Biochemist: The target is a VOC domain-containing protein from Pseudomonadota: MPILGFAHYNFRASRPMLDTLRDFYIEVVGLRLGPRPPFQSFGYWLYIGERDVLHLSEARPDEVRPAQVINTFDHAAFACSDLSAFEARLNEFKIRYRRGHVPLTGQQQLFFSDPAGNGVELNFAEKDVS

The starting antibody Fv, numbered sequentially along each chain, is: VH: EVQLVQSGAEVKKPGSSVKVSCKASGGTFSNFVLSWVRQAPGQGLEWMGGIIPFFGTTNYAQKFQGRVTITADESTSTAYMELSSLRSEDTAVYYCARRSDNISPRLDSWGQGTLVTVSS VL: NFMLTQPHSVSESPGKTVTISCTRSSGSFQYVSMYWYQQRPGSAPTTVIYRKASQFSGVPDRFSGSIDSSSNSASLTISGLKTEDEADYYCQSLDTATNALVFGGGTKLTVL

Structural biologist: All structures and outcomes here are computed predictions, judged at the interface rather than measured.

Biochemist: Heavy Pro105, in CDR-H3, only grazes target Glu27. True or false: the p.Pro105Arg design binds less tightly than the starting one.

Structural biologist: False; it is predicted to bind more tightly, and becomes the baseline. Arginine hydrogen-bonds to the backbone of target Gly30 and Leu31, probably helping through reach and donor groups that proline lacks.

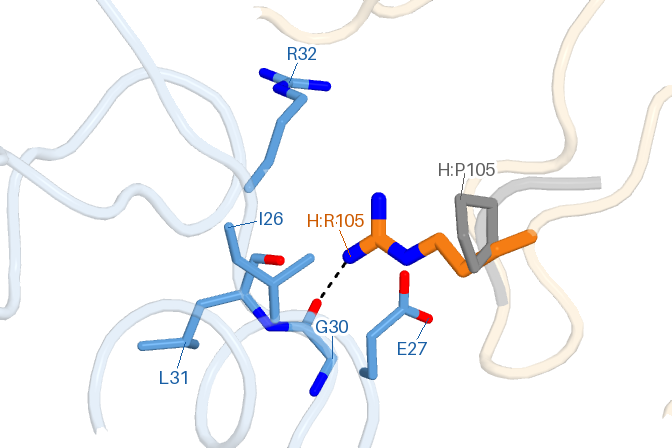
Heavy p.Pro105Arg near target Glu27, Gly30 and Leu31, with the old side chain gray, the new one orange and target residues blue. The close-ups each come from a single predicted structure, whose polar contacts are dashed; the description keeps to bonds found in a majority of the models.

Biochemist: Heavy Phe55 rests on target Pro35 and Tyr47, and light Tyr31 on target Asp23, Phe24, Val28, Phe93 and Pro115. Heavy Ile52 and light Thr98 skim target Arg32 and Leu33, respectively. Could heavy p.Ile52Met and p.Phe55Leu with light p.Tyr31Arg and p.Thr98Tyr cost the binder some grip?

Structural biologist: Yes, the predicted grip loosens greatly, with no reliable binding arrangement. Putting a charge into light Tyr31's largely hydrophobic site may hurt, but no mutation is isolated.

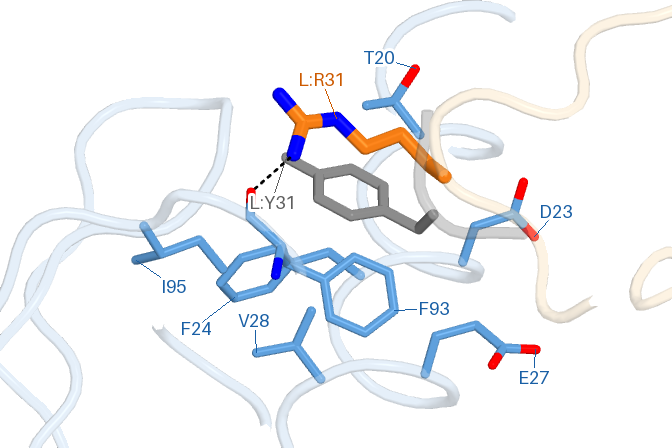
Light p.Tyr31Arg among target Asp23, Phe24, Val28 and Phe93.

Biochemist: Light Gln30, in CDR-L1, brushes target Thr20 and Phe93. Could you check whether p.Gln30His gives the target a stronger partner?

Structural biologist: It gives a far weaker predicted partner, which cannot be placed with confidence. Glutamine's faint contacts don't explain so large an effect.

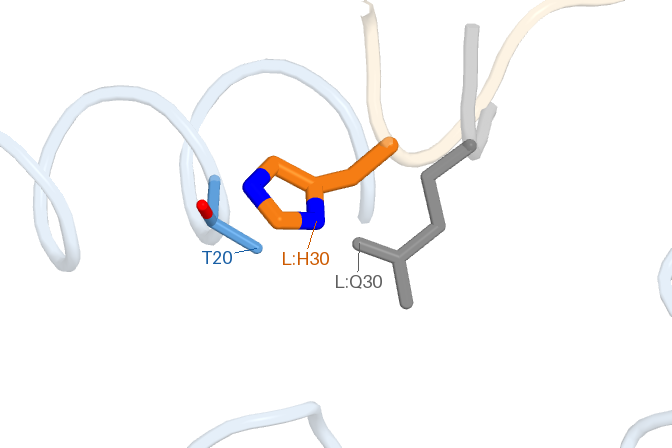
Light p.Gln30His beside target Thr20.

Biochemist: Light Ala97, in CDR-L3, just reaches target Arg22 and Leu33. Weaker or stronger: the binder with p.Ala97Ile?

Structural biologist: Weaker, as modelled, so alanine stays. Isoleucine packs against both residues, but contacts shift elsewhere. Target Arg89 trades a hydrogen bond with heavy Ile103's backbone for bonds with light Ser33 and Tyr35, and light Lys52 leaves target Glu92. The added bulk may reseat the antibody unfavorably.

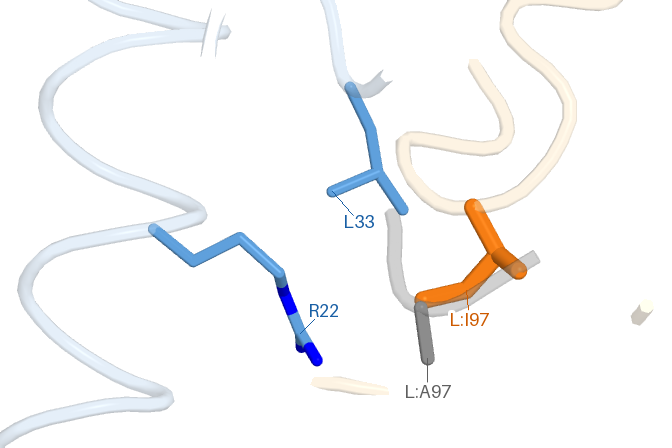
Light p.Ala97Ile beside target Arg22 and Leu33.

Biochemist: Light Ala53, in CDR-L2, has no lasting target contact. True or false: p.Ala53Ser binds less tightly than the baseline.

Structural biologist: False; predicted binding tightens, and serine is kept. It only brushes target Glu92, so the contacts explain little, though a polar side chain may suit that acidic neighbor.

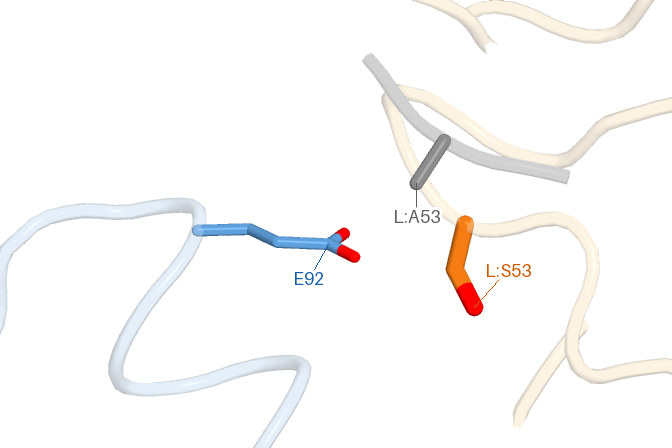
Light p.Ala53Ser near target Glu92.

Biochemist: Heavy Phe54 lies against target Glu50, while heavy Asp101 has no consistent partner. Light Ser33 hydrogen-bonds to target Glu27; light Thr96 bonds to target Asp23 and packs against Ile26 and Glu27. Could heavy p.Phe54Thr and p.Asp101Arg with light p.Ser33Tyr and p.Thr96Trp loosen the grip?

Structural biologist: Yes, the computed grip loosens sharply, and no dependable complex emerges. Aromatic rings replacing two small hydroxyl residues could crowd the target helix, although the heavy mutations may contribute.

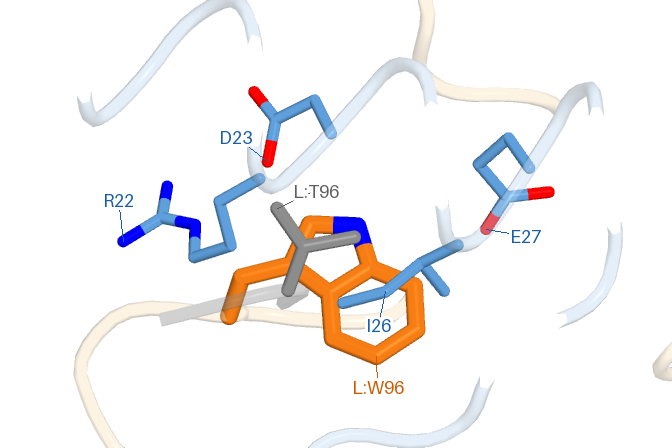
Light p.Thr96Trp beside target Arg22, Asp23, Ile26 and Glu27.

Biochemist: Light Thr98, in CDR-L3, skims target Leu33. Can you check whether p.Thr98Leu makes a stronger partner?

Structural biologist: The prediction is a weaker one, so threonine stays. Leucine finds no stable contact, light Asn99 stops packing against target Leu33, and light Arg51 and Lys52 lose their packing with target Glu92. That suggests a shift spreading beyond this loop.

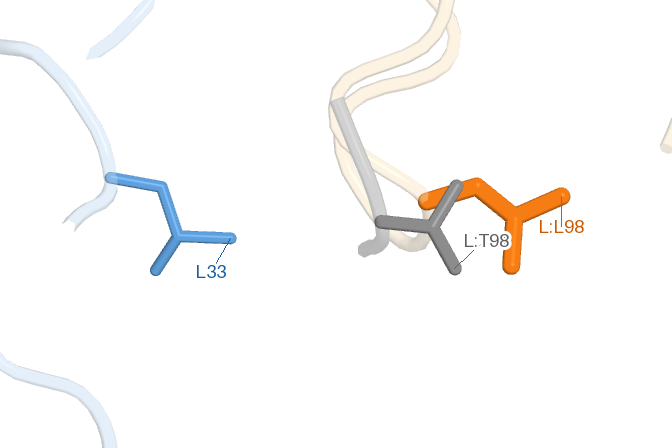
Light p.Thr98Leu near target Leu33.

Biochemist: Heavy Phe55, in CDR-H2, rests on target Pro35 and Tyr47. In CDR-L2, light Lys52 lies against target Glu92 and light Gln55 grazes target Ala88. Weaker or stronger: heavy p.Phe55Tyr with light p.Lys52Arg and p.Gln55Arg?

Structural biologist: Stronger in the prediction, and all three join the baseline. Heavy Tyr55 now meets target Gly49 and Glu50, while heavy Phe54 leaves Glu50. Light Arg52 packs against target Glu92 and Phe93, with a backbone hydrogen bond to Glu92; light Arg55 has no steady partner. Broader contact with that helix may help, but the credit cannot be divided.

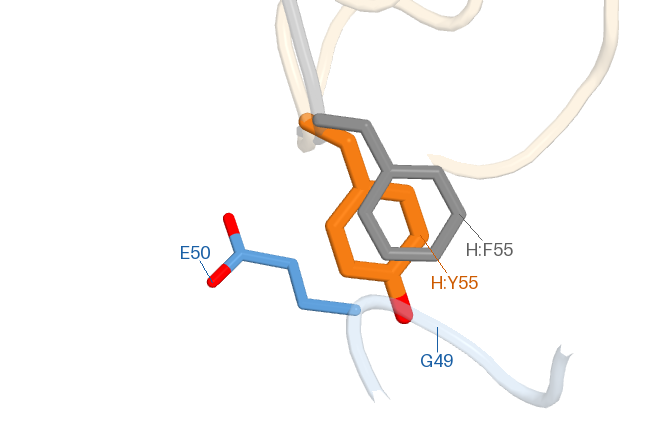
Heavy p.Phe55Tyr near target Gly49 and Glu50, with the old binder laid onto the new pose.

Biochemist: Heavy Ile52 now packs against target Arg32. Light Arg51 forms a salt bridge with target Glu92 and lies against Phe93 and the like-charged Arg89. Light Asn99 touches target Leu33 and hydrogen-bonds to its backbone. True or false: heavy p.Ile52Gln with light p.Arg51Tyr and p.Asn99Trp binds less tightly.

Structural biologist: True, it is predicted to bind less tightly, so the baseline stands. Heavy Gln52 hydrogen-bonds to target Arg32, light Tyr51 to target Arg89, and light Trp99 covers target Ile26, Arg32 and Leu33. The lost salt bridge may outweigh those gains, though any of the mutations could be responsible.

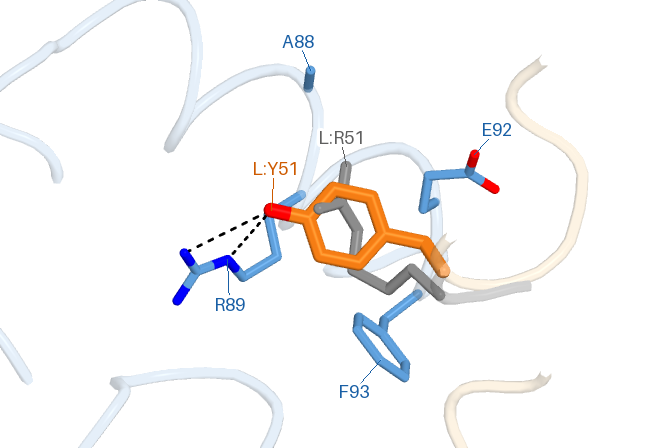
Light p.Arg51Tyr beside target Arg89, Glu92 and Phe93.

Biochemist: Heavy Tyr55 meets target Gly49 and Glu50, light Val32 brushes target Phe93, and light Ser33 hydrogen-bonds to target Glu27. Could heavy p.Tyr55Trp with light p.Val32Leu and p.Ser33Asp cost some grip?

Structural biologist: Yes, the modelled grip is far looser, without a trustworthy placement. Aspartate could repel target Glu27, but the two enlarged side chains are also suspects.

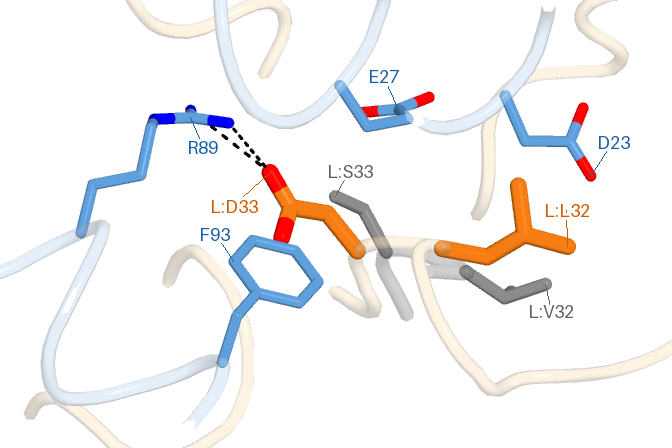
Light p.Ser33Asp and p.Val32Leu near target Asp23, Glu27, Arg89 and Phe93.

Biochemist: Light Val32 grazes target Phe93, light Arg52 holds target Glu92 and Phe93, and light Ala97 skims target Arg22 and Leu33. Would you check whether p.Val32Trp, p.Arg52Tyr and p.Ala97Ser together make a stronger partner?

Structural biologist: They make a much weaker predicted partner, with no convincing bound position. Two new aromatic side chains near target Phe93 might overcrowd it, though that remains a guess.

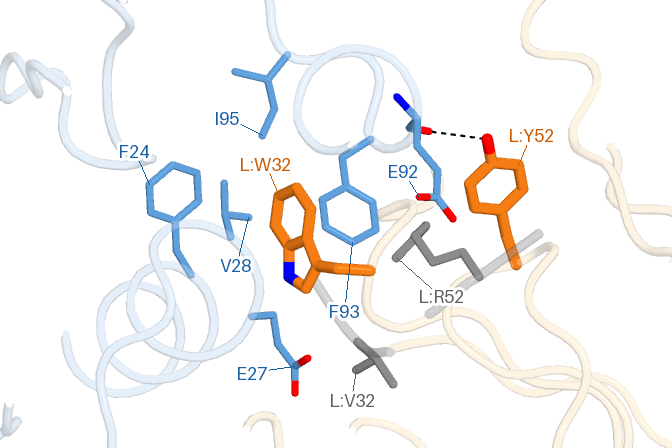
Light p.Val32Trp and p.Arg52Tyr near target Glu27, Glu92 and Phe93.

Biochemist: Heavy Asp101 lacks a steady contact and heavy Ile103 rests on target Asp82. Light Ser33 bonds to target Glu27, and light Thr98 brushes target Leu33. Weaker or stronger: heavy p.Asp101Asn and p.Ile103Leu with light p.Ser33Ile and p.Thr98Ser?

Structural biologist: Weaker by prediction, so none is kept. Heavy Leu103 packs against target Ala85 and Phe86, with a backbone hydrogen bond to Arg89; heavy Asn101 and light Ser98 add no contacts. Light Ile33 meets target Arg89 and Phe93 but loses the Glu27 bond, a plausible cost that isn't tested alone.

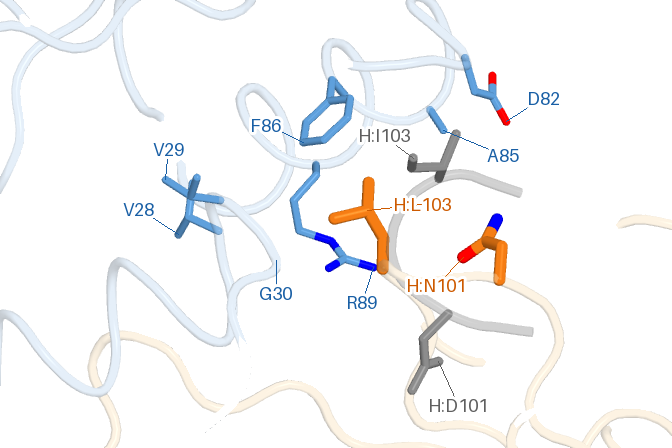
Heavy p.Ile103Leu and p.Asp101Asn near target Asp82, Ala85, Phe86 and Arg89, with the old binder laid onto the new pose.

Biochemist: Heavy Thr57, light Val32 and light Thr98 only graze target Arg32, Phe93 and Leu33, respectively, and light Phe56 makes no lasting contact. True or false: heavy p.Thr57Ile with light p.Val32Ala, p.Phe56Pro and p.Thr98Ile binds less tightly.

Structural biologist: False; computed binding is tighter, and all four carry forward. Heavy Ile57 packs against target Arg32, perhaps along its aliphatic stem. Light Ala32 and Ile98 touch the target only faintly, and light Pro56 has no steady contact. Meanwhile, light Tyr31 leaves target Phe93 and light Asn99 loses its hydrogen bond, but light Arg51's charge no longer sits close to target Arg89's. Added packing and eased repulsion may both help, with no single mutation isolated.

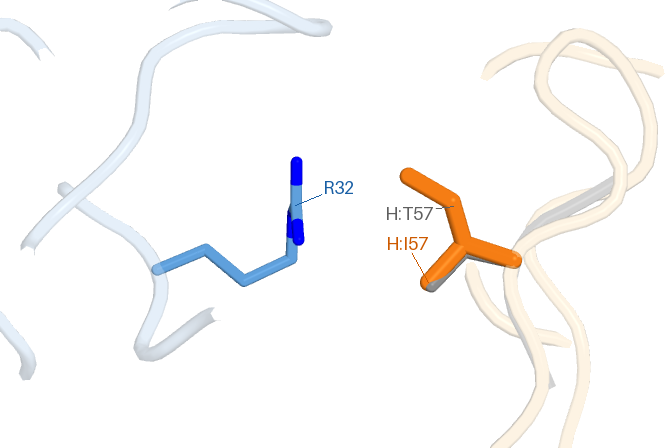
Heavy p.Thr57Ile beside target Arg32.

Biochemist: Light Arg51 lies against target Arg89, Glu92 and Phe93, retaining its salt bridge to Glu92. Could p.Arg51Asn cost some grip?

Structural biologist: Yes, the predicted grip loosens, so arginine stays. Asparagine touches only target Glu92, without the salt bridge. Charge and length probably both matter, consistent with the earlier design carrying tyrosine here.

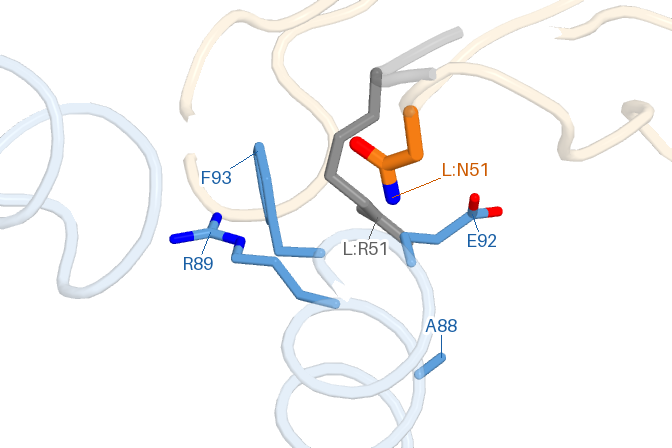
Light p.Arg51Asn beside target Arg89, Glu92 and Phe93.

Biochemist: Light Ser53 now makes backbone and side-chain hydrogen bonds to target Glu92. Could you check whether p.Ser53His gives a stronger partner?

Structural biologist: It gives a roughly equivalent one in the prediction, so serine remains. Histidine keeps the backbone bond and packs against target Glu92, which may offset the lost hydroxyl bond.

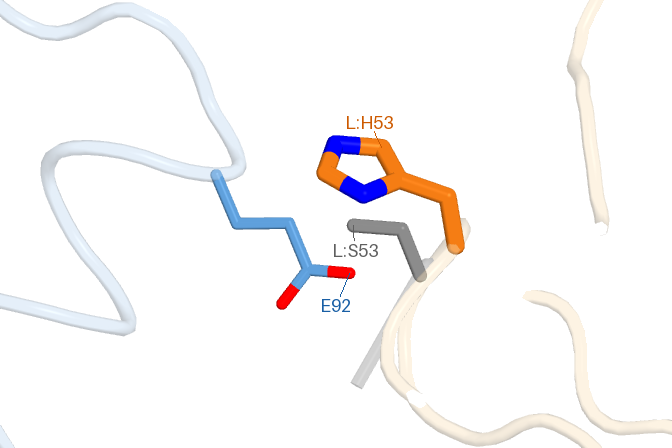
Light p.Ser53His beside target Glu92.

Biochemist: Which design is best overall?

Structural biologist: The current baseline, predicted to bind far better than the start, with a confidently modelled interface. It carries heavy p.Phe55Tyr, p.Thr57Ile and p.Pro105Arg, and light p.Val32Ala, p.Lys52Arg, p.Ala53Ser, p.Gln55Arg, p.Phe56Pro and p.Thr98Ile.

Its sequence is: VH: EVQLVQSGAEVKKPGSSVKVSCKASGGTFSNFVLSWVRQAPGQGLEWMGGIIPFYGITNYAQKFQGRVTITADESTSTAYMELSSLRSEDTAVYYCARRSDNISRRLDSWGQGTLVTVSS VL: NFMLTQPHSVSESPGKTVTISCTRSSGSFQYASMYWYQQRPGSAPTTVIYRRSSRPSGVPDRFSGSIDSSSNSASLTISGLKTEDEADYYCQSLDTAINALVFGGGTKLTVL

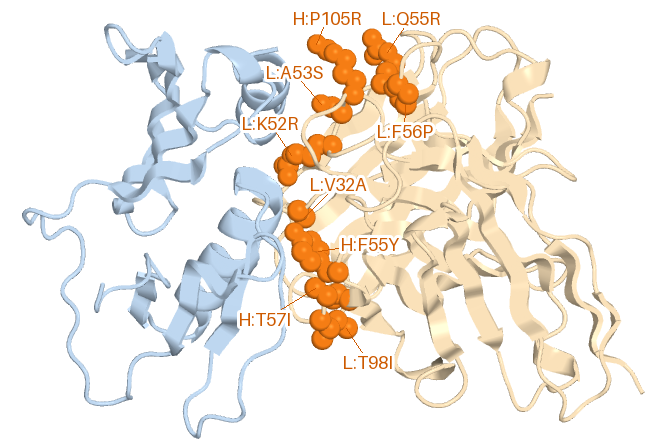
The whole final complex, with the target pale blue, the binder pale orange and side chains that differ from the start as orange spheres.

Biochemist: What does this target want from a binder?

Structural biologist: The predictions favor a light chain that engages two target helices. On one, they favor aromatic light Tyr31 against target Phe24 and Val28, with the small hydroxyl residues light Ser33 and Thr96 bonding to target Glu27 and Asp23, respectively. On the other, they favor surrounding target Glu92 with a salt bridge from light Arg51, packing from light Arg52, and hydrogen bonds from light Ser53 and Ser54. Histidine also serves at light 53.

On the heavy chain, the favored design sets Ile52 and Ile57 against target Arg32, Tyr55 against target Gly49 and Glu50, and Ile103 against target Asp82, Ala85 and Arg89. Heavy Arg105 helps as a single mutation, although its early hydrogen bonds are not among the final contacts.

The predictions disfavor removing light Arg51's charge, as well as light His30, Ile97 and Leu98, even though the best design has light Ile98. Less certainly, since these changes come in groups, they disfavor replacing light Tyr31, Ser33 or Thr96, or enlarging light residue 32.